The target is the tail assembly chaperone from Microbacteriaceae, or possibly one domain of it.

Target sequence: MATRATKPAPAFTDADFDNWTEDDEDKAIAALAPDVKHIIVEKKFVGRFEDGVIVQLPLNITLDDLDALSESTENPVEQVKSMLRTIGGEDAVREFSAHNFTETLAMTTRFFDVFQRVAGAKLPES

Starting minibinder sequence: LLLAILIYYLAALVKIKKSGEITEEEIFERIEEFRKQGGLSDSIAEFLKEFAKNGMGKEELYDKLKNFSEKEQKNIQKFLKKIRKYVKELNQ

All structures and changes in binding described here were predicted by a computational model, not measured.

The first mutant was A11Y, in the binder's first helix, where Ala11 only grazed the target's Lys122 and Leu123. It came out far behind the starting design in the prediction. The model could not place the mutant on the target with confidence, so there were no new contacts to read. A tyrosine ring may simply have been too large for the space.

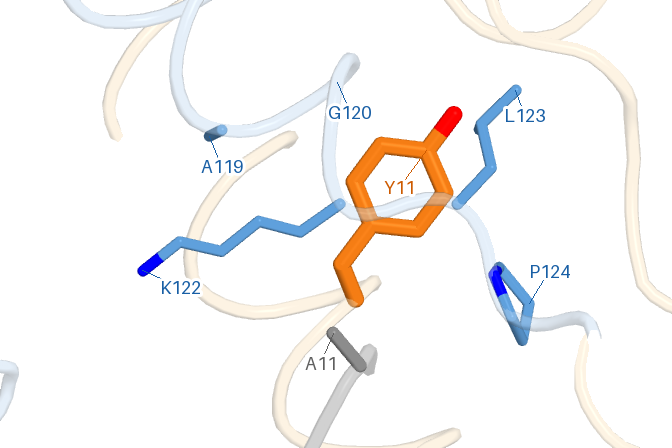
A11Y near the target's Ala119, Lys122 and Leu123, with the old side chain in gray, the new one in orange and target residues in blue. Throughout, dashed lines are the polar contacts of just the one model drawn; only those that persist from model to model count as bonds in the text.

Next came L1A+K58Y. Leu1, at the binder's N-terminus, had rested on the target's Phe112, while Lys58 in helix 4 had packed against Gly120 and Leu123 and hydrogen-bonded to the Gly120 backbone. This mutant was superior by the score and became the template, the design on which further swaps were made. Ala1 touched the target's Pro76 and Phe112, and Tyr58 lay across Gln116, Arg117 and Gly120, with a hydrogen bond to Gln116. Glycine leaves a helix surface open for a flat ring, which may have suited tyrosine, but the two swaps could not be credited separately.

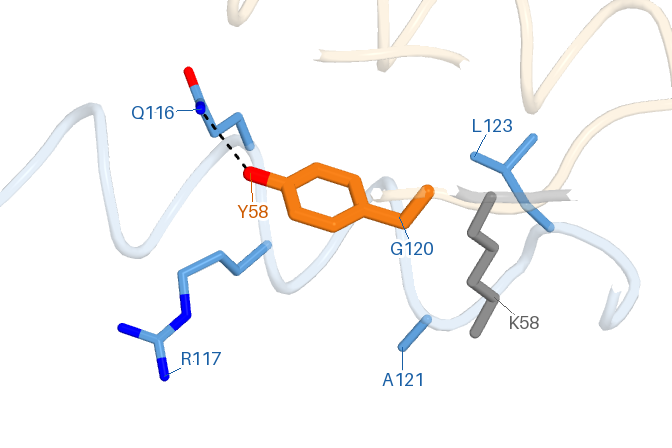
K58Y with the target's Gln116, Arg117, Gly120 and Leu123.

L3S+K74S put serine in place of Leu3, which had brushed the target's Gln116, and of Lys74 in helix 5, which had formed a salt bridge with the target's Glu74. The pair came out behind the template in the prediction. Both serines made only glancing contact with those same partners. Losing the charge pair was a plausible cause, though the leucine may have mattered too.

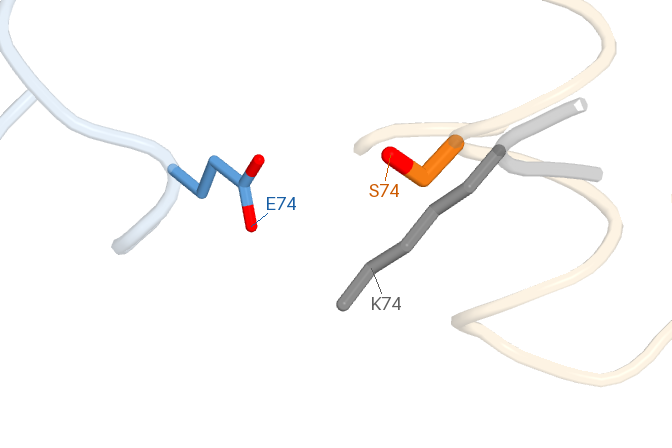
The binder's K74S swap beside the target's Glu74.

In A1F+R84V, the outgoing Ala1 had sat against the target's Pro76 and Phe112. Arg84, in helix 5, had packed on Leu63 and formed salt bridges with Asp64 and Asp67. By the score, the mutant was far inferior, and no reliable complex emerged. Valine cannot pair with acidic side chains, and phenylalanine might have crowded the N-terminus. Either could have been responsible.

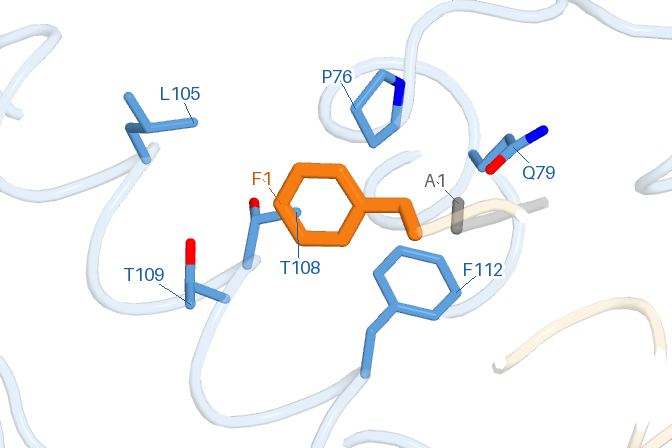
A1F near the target's Pro76, Gln79 and Phe112.

A4R+K74R replaced Ala4, a helix 1 residue packed against the target's Gln116, and the lysine paired with the target's Glu74. The prediction put it far behind. Arg4 only skimmed Pro76, Thr109, Phe112 and Gln116, and Arg74 found no stable partner despite keeping the positive charge. The binder also lost the packing of Ala1 on Phe112, Tyr9 on Leu63 and Ala11 on Leu123. Losses spread along helix 1 suggested that the long arginine at position 4 had dislodged it, although that swap was not tested alone.

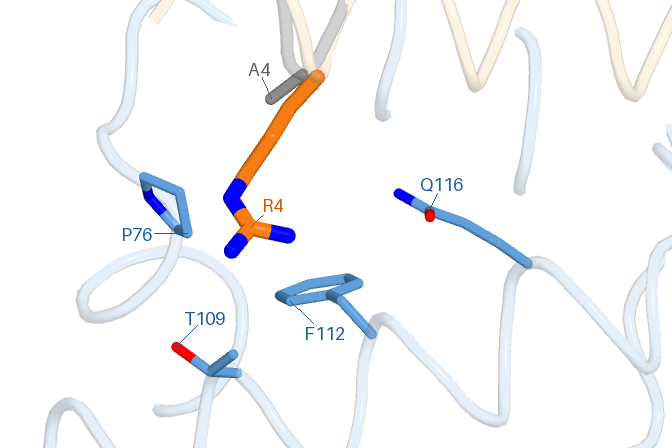
A4R with the target's Pro76, Thr109, Phe112 and Gln116, the old binder laid onto the new pose.

A11I+Y58F changed Ala11, which in the template packed on the target's Leu123, and removed the hydroxyl from Tyr58, the residue hydrogen-bonded to Gln116. This mutant was far inferior by the score. Ile11 reached Ala119, Lys122 and Leu123, while Phe58 kept the tyrosine's packing and added Leu123, but made no hydrogen bond. Touching more of the target was evidently not enough. The missing bond, the extra bulk at position 11, or both may have outweighed it.

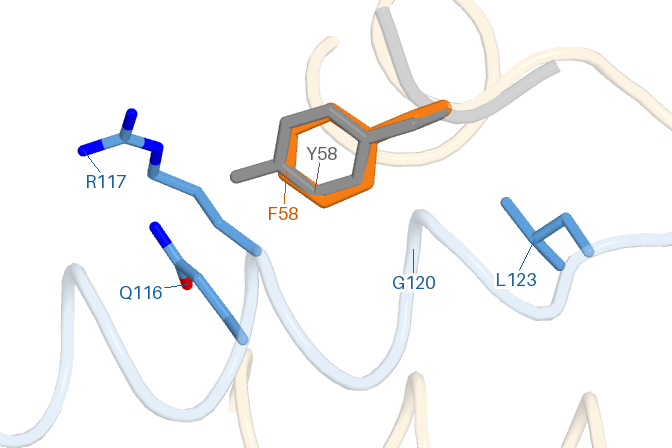
Y58F against the target's Gln116, Arg117, Gly120 and Leu123.

The swaps in A1V+F51V affected Ala1, next to the target's Pro76 and Phe112, and Phe51 in helix 3, which packed on Leu123. The result fell far behind in the prediction, with the binder's placement left uncertain. Shrinking Phe51 could have removed a hydrophobic support for Leu123 or loosened the binder's own core, but a cost from the branched valine at position 1 could not be excluded.

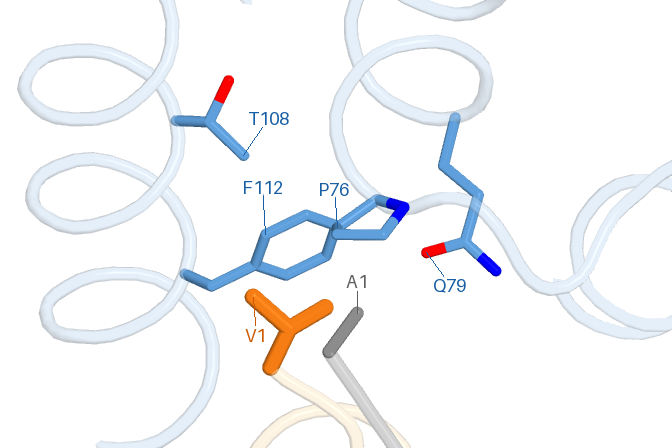
A1V near the target's Pro76, Gln79 and Phe112.

Y9H was a single swap in helix 1, where Tyr9 had packed against the target's Leu63, Leu66 and Asp67 and hydrogen-bonded to Asp67. It was inferior to the template by the score. His9 kept the hydrogen bond and the Leu63 contact but no longer packed on Leu66 or Asp67. Meanwhile the binder's Lys81 settled against Asp67 and gave up its hydrogen bond to Ser70. The smaller, more polar ring probably covered this leucine patch less well.

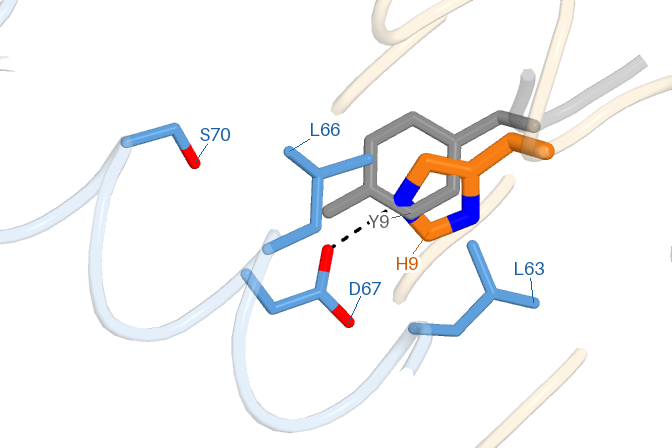
Y9H with the target's Leu63, Leu66 and Asp67.

Y8H made the same substitution one residue earlier, at a tyrosine lying against the target's Leu66, Phe115 and Ala119. This one came out ahead in the prediction and became the template. His8 preserved that packing and added a hydrogen bond to the backbone of Phe115. The shorter ring apparently put a nitrogen within reach of the main chain without sacrificing the fit. The same chemical change thus had opposite predicted effects at neighboring positions.

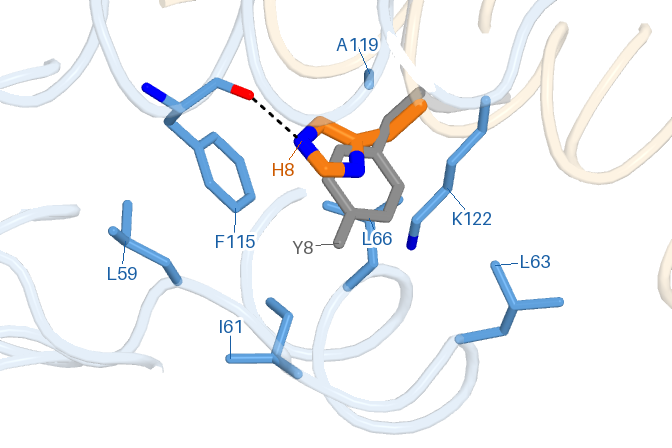
Y8H among the target's Leu63, Leu66, Phe115 and Ala119.

A1L+K74I restored the original leucine in place of Ala1, beside the target's Pro76 and Phe112, and replaced the lysine that bridged to the target's Glu74. It was far inferior by the score, and the model settled on no trustworthy arrangement. Leu1 had been compatible with a bound structure in the starting design, which cast suspicion on trading a salt bridge for a hydrophobic isoleucine. Still, the two effects were not separated.

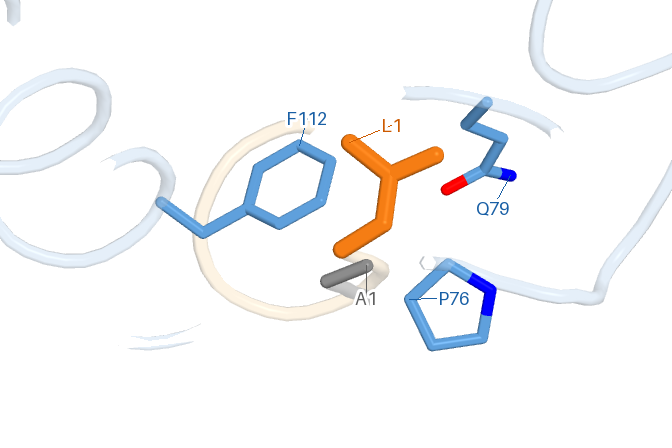
A1L near the target's Pro76, Gln79 and Phe112.

A11D+G55K introduced charges at Ala11, which packed on the target's Leu123, and at Gly55, a loop residue just touching Pro124. The mutant came out far behind in the prediction. Asp11 made only faint contact with Ala119, Lys122 and Leu123, and Lys55 with Ser126. The binder's Leu61 lost its hold on Leu123, and its Lys15 ended up near the target's like-charged Lys122. Aspartate was probably a poor replacement beside a leucine, and losing glycine may also have strained the loop.

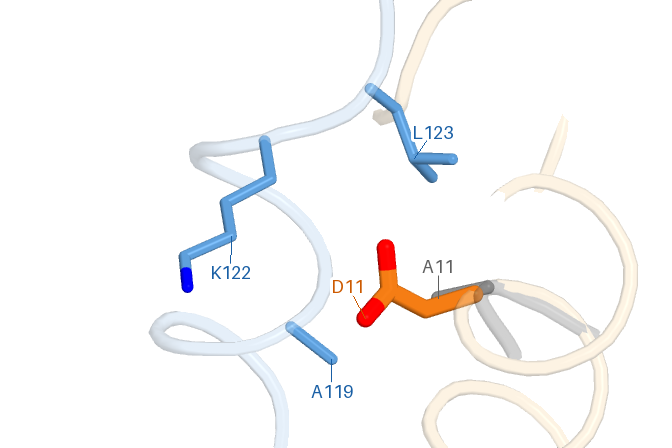
A11D beside the target's Ala119, Lys122 and Leu123.

I5F+I7F exchanged two helix 1 isoleucines for phenylalanines. Ile5 had touched the target's Leu66, and Ile7 had touched Gln116 and Ala119. Superior by the score, this mutant took over as the template. Phe5 reached Leu66, Ser70, Gln79, Phe112 and Phe115, while Phe7 packed on Gln116 and Leu123. Elsewhere, the binder's Leu3 gained packing on Gln116 and Lys81 on Asp67, whereas Ala11 came off Leu123 and Tyr62 off Gln116. Phe5 seemed to fill a partly aromatic pocket that isoleucine had left open, though the gain belonged to the pair.

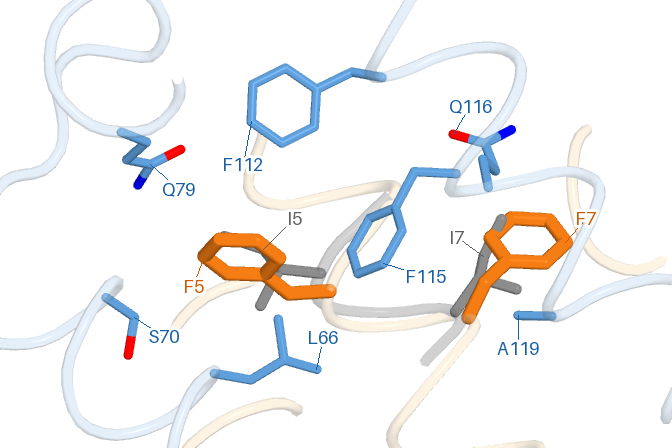
I5F+I7F with the target's Leu66, Ser70, Gln79, Phe112, Phe115 and Gln116.

L6I+I44A altered residues in helices 1 and 3, neither of which had a lasting contact with the target. The mutant was about level with the template in the prediction and was not kept. The new side chains also stayed off the target, which likely explained the small effect. The binder's Gln77 lost its hydrogen bond to the target's Ser70 at no evident cost.

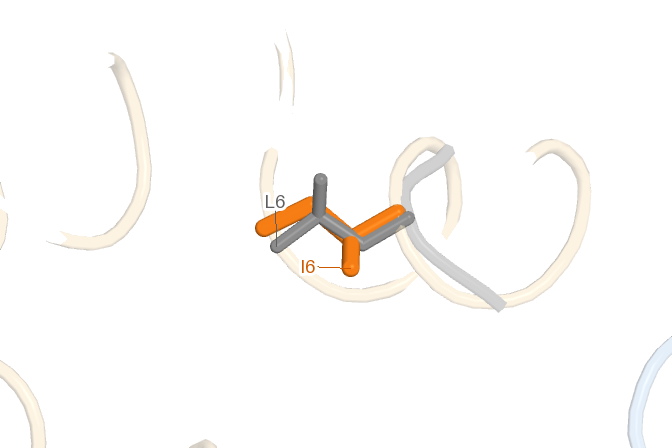
L6I, with no target residue close enough to be drawn.

L3Y enlarged Leu3, which by now packed on the target's Gln116. The prediction placed it behind the template. Tyr3 made only marginal contact with Gln116, so the rigid ring seemingly could not lie where leucine had. Serine had also accompanied a setback here, although alongside another swap and on an earlier template.

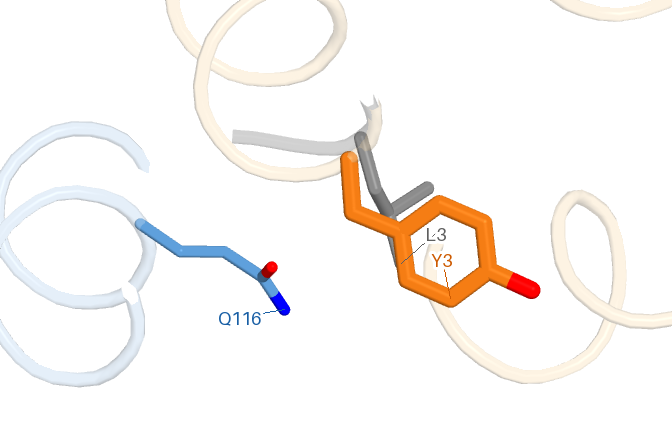
L3Y next to the target's Gln116.

V14H changed a helix 1 valine that rested on Pro124, in the target's C-terminal loop. By the score, the mutant and the template were roughly equal, and valine stayed. His14 packed on the same proline, suggesting that either side chain could supply this peripheral contact.

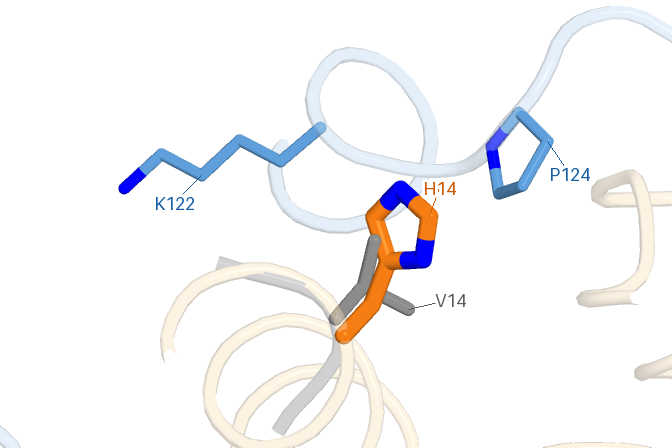
V14H near the target's Lys122 and Pro124.

I16W put tryptophan at a helix 1 position where isoleucine had no consistent target partner. It came out about even in the prediction and was not carried forward. Trp16 reached the target's Leu63, and the binder's Arg84 added packing on Asp64, but Gln77 lost its bond to Ser70 and Lys81 its packing on Asp67. The gains and losses may have canceled out.

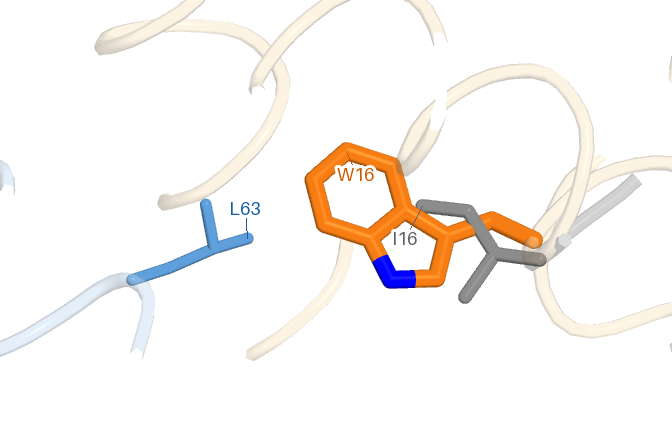
I16W beside the target's Leu63.

E21L replaced a loop glutamate that had made no regular contact with the target. The score was essentially unchanged, and the template stood. Leu21 did not engage the target either, so the added hydrophobic surface presumably had nothing to pack against.

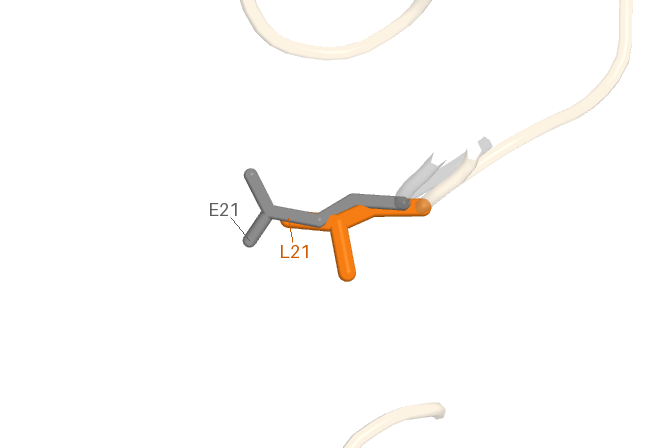
E21L, with no target residue near enough to be shown.

The best design overall was the template carrying L1A+I5F+I7F+Y8H+K58Y. It came out far ahead of the starting design in the prediction, with a confidently modeled interface.

Final sequence: ALLAFLFHYLAALVKIKKSGEITEEEIFERIEEFRKQGGLSDSIAEFLKEFAKNGMGYEELYDKLKNFSEKEQKNIQKFLKKIRKYVKELNQ

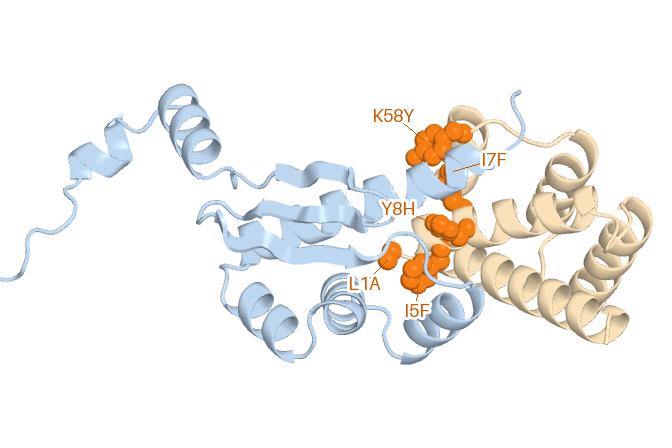
The whole final complex, with the target in pale blue, the binder in pale orange and the side chains that differ from the start as orange spheres.

The predictions favored a binder whose first helix fitted rings against the target's hydrophobic surface. That meant Phe5 among Leu66, Phe112 and Phe115, together with Phe7 against Gln116 and Leu123. Position 8 did better with histidine, bonded to the Phe115 backbone, while position 9 did better with tyrosine, covering Leu63 and bonding to Asp67. Leucine was preferred to tyrosine at position 3. Beyond that helix, the best design used Tyr58 to pack over Gly120 and bond to Gln116, and Phe51 and Leu61 to cover Leu123.

Along the target's acidic edge, the predictions favored keeping the positive residues of helix 5: Lys74 for Glu74, Lys81 for Glu71, Arg84 for Asp64 and Asp67, and Lys88 for Asp64. Every mutant that replaced the binder's Lys74 or Arg84 fell behind, though each carried a second swap, and Lys81 and Lys88 were never varied.

The main thing to avoid appeared to be added bulk or charge at Ala11, with the same caution for Ala4 and for bulk at Ala1, where the evidence came only from paired swaps. Changes at binder positions 6, 14, 16, 21 and 44 made little predicted difference. What the model favored was a side chain matched to its site in size and polarity, and extra contacts alone did not guarantee a gain.